# Recognition of a DUF222 protein by a nanobody

The target is a DUF222 domain-containing protein from Frankiaceae, possibly represented here by a single domain. Its site is mostly helical and mixes nonpolar side chains with acidic and basic ones.

Target sequence: MHTNSRPDVETVETLLCKARRHGAGAPELARHRPDLVDLLNPPDGTSPKARALLAERIIRAAIDRLDPPADQAMRTLFGLTADTRRKSVAYRRDEAAYLMSITPGAFRRPHREGSMILDIAFEIVTADCPQR

Starting nanobody (VHH, 121 residues): QVQLQESGGGLVQAGGSLRLSCAASGRIDDNTIFGWFRQAPGTEREFVAAIRVSNGKTYYADSVKGRFTISIDKAKNTVYLQMNSLKPEDTAVYYCAAIVGLSSGTVERYWGQGTQVTVSS

Predicted structure:
Amino acid sequence: MHTNSRPDVETVETLLCKARRHGAGAPELARHRPDLVDLLNPPDGTSPKARALLAERIIRAAIDRLDPPADQAMRTLFGLTADTRRKSVAYRRDEAAYLMSITPGAFRRPHREGSMILDIAFEIVTADCPQR
Amino acid sequence: QVQLQESGGGLVQAGGSLRLSCAASGRIDDNTIFGWFRQAPGTEREFVAAIRVSNGKTYYADSVKGRFTISIDKAKNTVYLQMNSLKPEDTAVYYCAAIVGLSSGTVERYWGQGTQVTVSS
């Protein structure tokens, strides 16, 4: 049996929550969340930029497995659309709430935002590793 | 607080089946994920399966896909793990967990005491 060295789901969820502040695009991850990049794509001698690109791809693939409208809301929250890249977290939350047809206050409740981020973490730890 | 009690473990021959149960007491809400984890001697605890209460979405480790099925009876607050086509490599203590993600970036996680599953040749 091949030993699974996948990251702990709690650690993934925690670092994803922190990544909301600046977004999960590769430049933002490389600059602000090298800890999340290292967790998802351990250092192997390749460039930090290449490792951050793979980390973004892993996060996008996990978000793509969520049911609508959660997939759209989470791409927006993590700044993974052209319209949301480099926007504030407050702006991105408002847009994500709009996509969910709820108020920004309701979106921030643990059973909404927190629950969706936990789902992303589970998708990451159960998914096949992206190629390249 | 959530308290969890596993049952249904035991000794079974390879190729056999077992059904584990996890009875939950205390407050359970829809944002809870129930999970099964297992630990064999000398190894790290590993994820087996999980189910989200609100929509029934399931997650499985690669090593158990197609053989194990997680399900929930919401009325009884009980989670099940049906284990078919058991292999000696499935031998472990199986732990039930209730996991709640928080916007603060932390989780609340509650564990049962575990139930032994032993698969013999």

Numbering runs sequentially along each chain, without an antibody scheme. At the start, binder I33, F47, A50, Y59 and I99 gather around target F122, while binder R52, K57 and R109 form salt bridges with target D119, E123 and E10, respectively.

All structures and outcomes here are computed predictions, not laboratory measurements. Each mutant is made from, and compared with, the parent: the best design so far.

## 1. N31Y, I33V, G101P

With N31Y and I33V in CDR1 and G101P in CDR3, the mutant ranks higher and becomes the parent. Tyrosine keeps the asparagine's contact with target H111 and adds P110, while valine preserves packing against target L118 and F122. Proline settles against target G114, S115 and L118, which glycine only grazes. Fuller packing and a stiffer loop may both help, but the mutations cannot be credited separately.

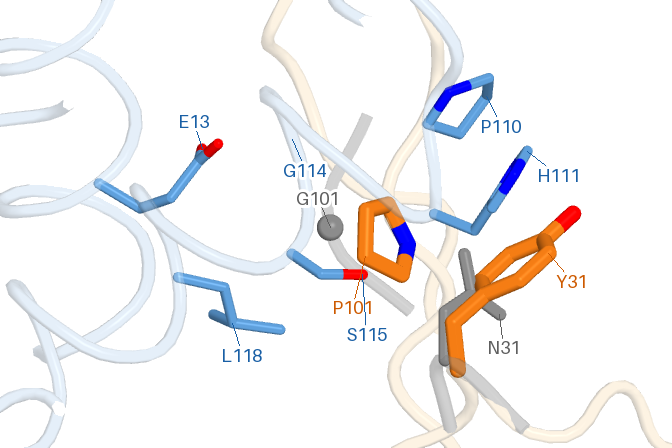
G101P and N31Y (old side chains gray, new orange) beside target E13, P110, H111, G114, S115 and L118 (blue). Throughout, dashed lines are the polar contacts of just the one model drawn; a bond that most other predictions lack is treated as absent in the text.

## 2. Y31F, Y59N, S103E, G105R

Combining Y31F, Y59N, S103E and G105R has a strongly negative predicted effect, and the parent stays. The mutant cannot be placed reliably on the target. In the parent, Y59 of CDR2 hydrogen-bonds to target D119 and lies against F122 and E123, while binder G105 skims target E13, C17 and R20. Losing the ring at 59 or crowding position 105 could be responsible.

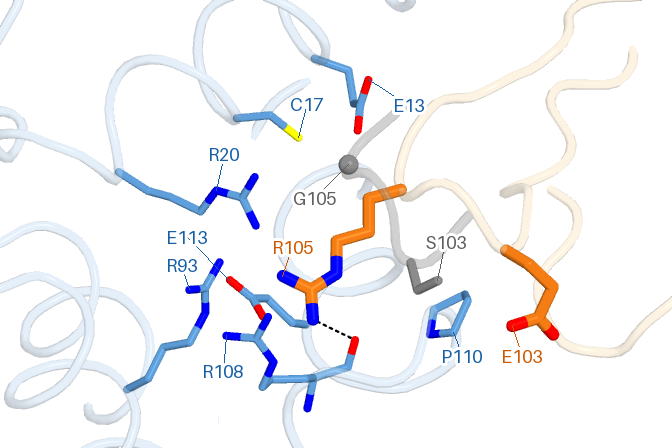
G105R and S103E, with target residues including E13, C17, R20 and P110.

## 3. T106G

The CDR3 mutation T106G leaves the ranking about level and is not kept. Threonine only brushes target E13, whereas glycine hydrogen-bonds to it through the backbone. Added loop flexibility may offset that bond.

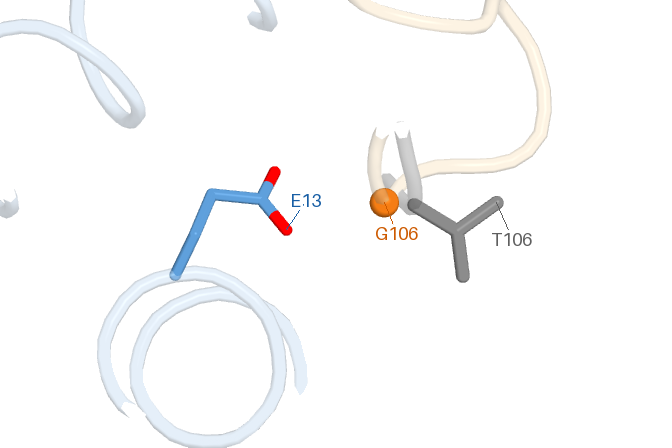
T106G beside target E13.

## 4. I99L, S103E, E108P, R109T

The mutant carrying I99L, S103E, E108P and R109T, all in CDR3, is expected to be a weaker binder and is dropped. Leucine retains contact with target F122 but loses L118. Glutamate, like serine, rests against target P110, and threonine gains a hydrogen bond to target E10. Binder position 108 has no lasting contact in either form, though proline could distort its backbone. The cost cannot be assigned to one mutation.

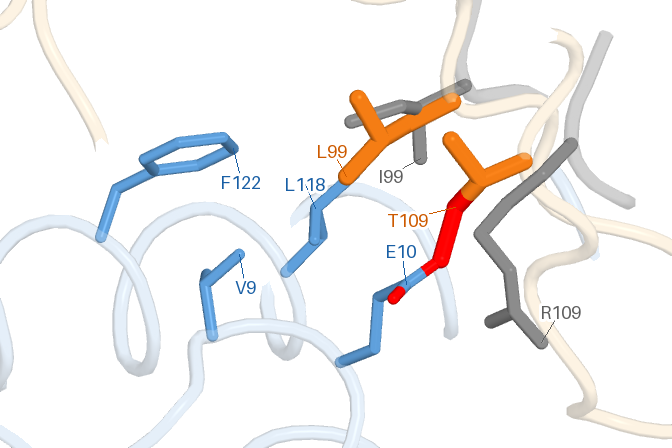
I99L and R109T with target V9, E10, L118 and F122.

## 5. S104G

The predicted effect of S104G in CDR3 is neutral, so the parent is retained. Both residues only graze target R20. Elsewhere, binder F47 gains contact with target V125 and binder S103 loses target P110, perhaps an even exchange.

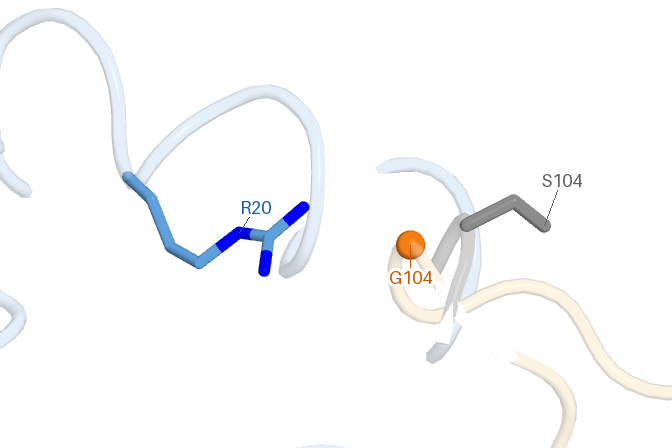
S104G near target R20.

## 6. R109T

On its own, R109T ranks higher and is carried forward. In the parent, the arginine leans on target E10 without the salt bridge seen at the start. Threonine hydrogen-bonds to E10, and its short side chain probably costs less to hold in place. The decline in mutant 4 therefore seems to come from the accompanying mutations.

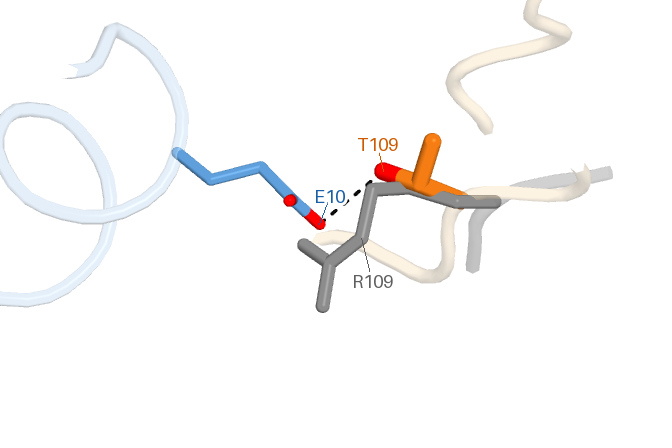
R109T beside target E10.

## 7. S103D

S103D is expected to bind about as well as the parent and is set aside. Aspartate keeps the contact with target P110 and adds a salt bridge to the target's own R109. The cost of stripping water from the charges may cancel their attraction.

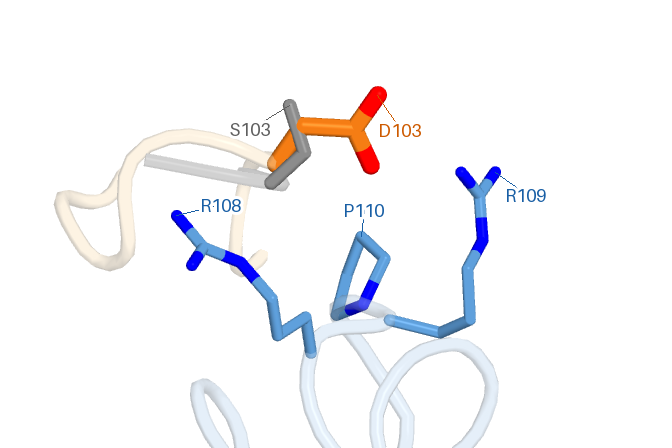
S103D with target R108, R109 and P110.

## 8. I99F

With I99F the ranking hardly moves, and isoleucine stays. The larger ring keeps target L118 and F122 and extends to V9 and E10. However, binder R52 loses packing against target S115, as does binder V107 against target E10, so contact appears mainly to be redistributed.

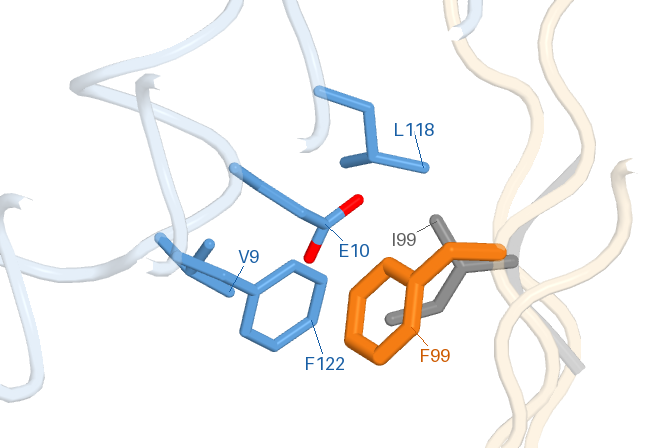
I99F among target V9, E10, L118 and F122.

## 9. S104G

Repeated in the parent containing T109, S104G ranks about the same and is not adopted. The backbone hydrogen bond that this parent makes to target R20 persists, and glycine adds a main-chain bond with target R108. The contacts do not explain why this brings no benefit.

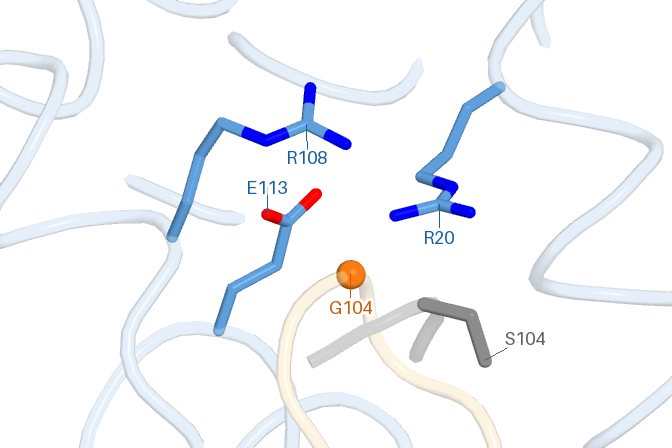
S104G with target R20, R108 and E113.

## 10. D29P, I99F, L102Q, S104G

Together, D29P, I99F, L102Q and S104G give what is expected to be a stronger binder, which becomes the parent. Phenylalanine keeps target F122 and trades L118 for V9 and E10. Glycine preserves the backbone bond to target R20. Before and after, binder position 29 has no stable contact and position 102 only skims target P110. Binder K65 loses its salt bridge to target D128, and binder V107 loses target E10 and L118.

These contacts do not readily explain the gain. Since I99F and S104G are each neutral alone, it may arise from their combination or from effects of D29P and L102Q on loop shape.

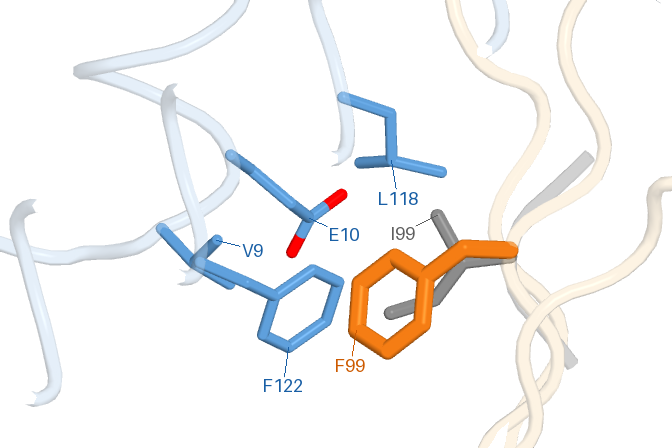
I99F with target V9, E10, L118 and F122.

## 11. A50V, Y59N, F99Y, V107I

The set A50V, Y59N, F99Y and V107I ranks far lower and is discarded. Binder positions 50 and 99 keep their partners, and isoleucine adds target E10 and L118 to E13. Asparagine hydrogen-bonds to target T126 but gives up the tyrosine's hold on D119, F122 and E123. Binder F37 also loses target V9, and binder D62 its salt bridge to target R6. The missing ring is a plausible cause, although crowding by the other, larger side chains is possible too.

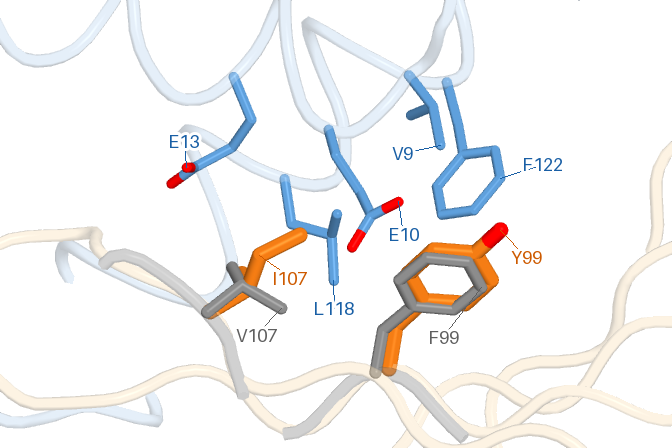
F99Y and V107I with target V9, E10, E13, L118 and F122.

## 12. Y59F, F99S, G104Y, T109V

For Y59F, F99S, G104Y and T109V, the predicted effect is sharply negative, and none is kept. Phenylalanine and valine still pack but lack the hydroxyls that bond to target D119 and E10, respectively. Serine loses target V9 and E10 and scarcely reaches F122, probably leaving a cavity. Tyrosine at 104 forfeits the backbone bond to target R20. Any of these losses could contribute.

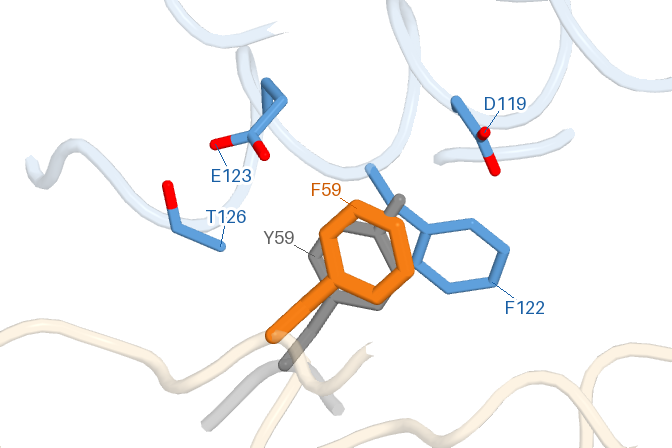
Y59F with target D119, F122, E123 and T126.

## 13. Y59A, F99L, S103G, T109V

Y59A, F99L, S103G and T109V are expected to make a much weaker binder, so the parent stands. Alanine is too short to replace tyrosine against target D119, F122 and E123. Leucine touches target L118 and F122 but not V9 or E10, and valine again loses the bond to E10. Binder position 103 remains marginal, which makes the other changes likelier causes.

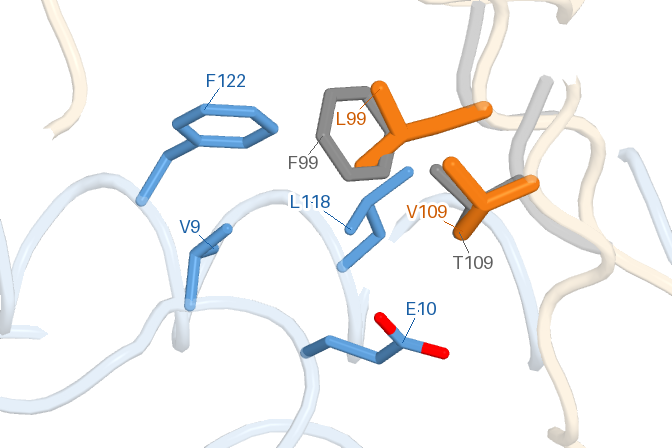
F99L and T109V with target V9, E10, L118 and F122.

## 14. Y31W

Y31W ranks alongside the parent and is not retained. Tryptophan covers target P110 and H111 just as tyrosine does, suggesting that this patch has little more to offer a larger ring.

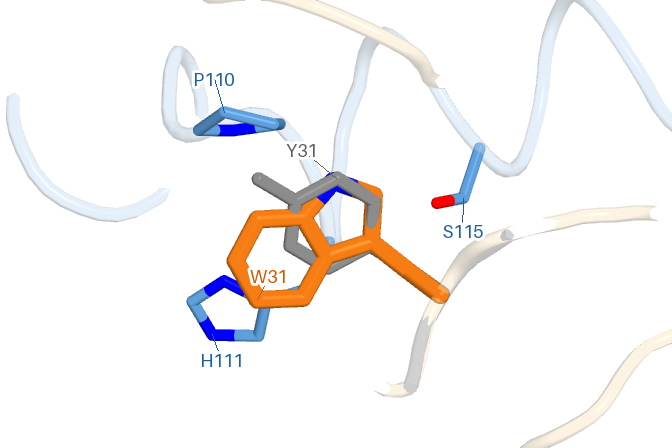
Y31W near target P110, H111 and S115.

## 15. R52Y, F99I, P101D, T106H

The mutant with R52Y, F99I, P101D and T106H ranks much lower and is rejected. No dependable bound arrangement emerges, so only the parent offers clues. There, binder R52 hydrogen-bonds to the backbone of target S115 and forms a salt bridge with D119, a charge pairing that tyrosine cannot supply. Aspartate at 101 may also bury a charge near target L118.

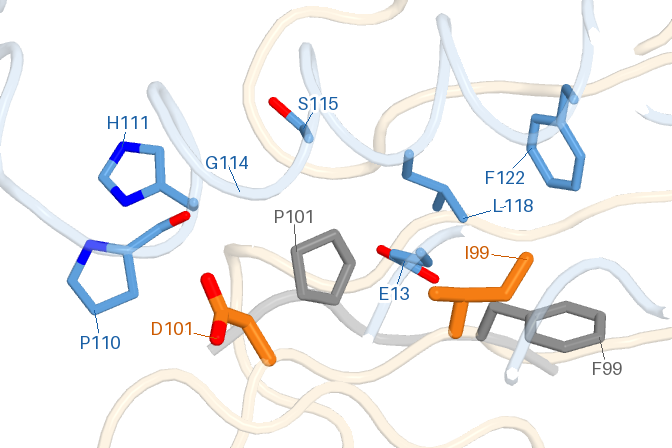
P101D and F99I, with target residues including P110, G114, S115, L118 and F122.

## 16. Y31F, Y59W, P101S, T109F

Y31F, Y59W, P101S and T109F have little net predicted effect, leaving the parent in place. Binder F31 keeps target P110 and H111. Tryptophan lies against target D119 and F122 and hydrogen-bonds to E123 instead of D119. Serine gives up target S115 and L118, while binder F109 touches target E10 without a hydrogen bond. Binder F99 exchanges target E10 for L118. A large ring with a donor at 59 appears tolerable, though gains and losses may mask one another.

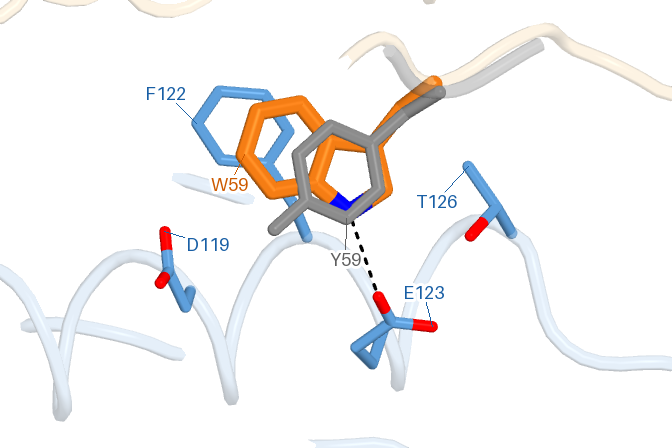
Y59W with target D119, F122, E123 and T126.

## The resulting design and the target's preferences

Mutant 10 is the best overall and ranks far higher than the start, with a confidently predicted interface. It carries D29P, N31Y, I33V, I99F, G101P, L102Q, S104G and R109T.

Final sequence: QVQLQESGGGLVQAGGSLRLSCAASGRIPDYTVFGWFRQAPGTEREFVAAIRVSNGKTYYADSVKGRFTISIDKAKNTVYLQMNSLKPEDTAVYYCAAFVPQSGGTVETYWGQGTQVTVSS

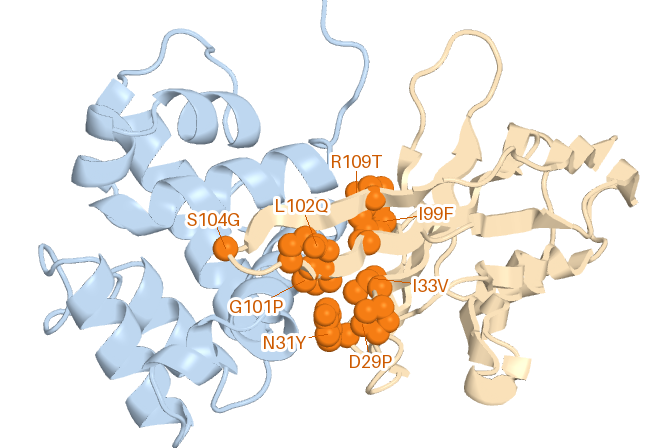
The final complex, with the target pale blue, the binder pale orange and side chains that differ from the start as orange spheres.

The predictions favor a nonpolar enclosure of target F122, built from binder V33, F47, A50, Y59 and F99. Position 59 appears to want an aromatic side chain that can donate a hydrogen bond, and position 99 a bulky hydrophobe such as phenylalanine or isoleucine. An aromatic ring at 31 suits target P110 and H111, and proline at 101 fits against target G114, S115 and L118.

Around this core, the favored design pairs binder R52, K57 and D62 with target D119, E123 and R6, and bonds the backbone at 104 to target R20. Threonine at 109, facing target E10, is the only mutation with a predicted benefit in isolation. Extra polar contacts at binder positions 103, 104 and 106 bring no clear gain alone.

The predictions argue against small residues at 59, serine at 99, bulk at 104 or 105, a negative charge at 101 and removal of R52. Each of these appears only alongside other mutations, so its individual cost remains an inference.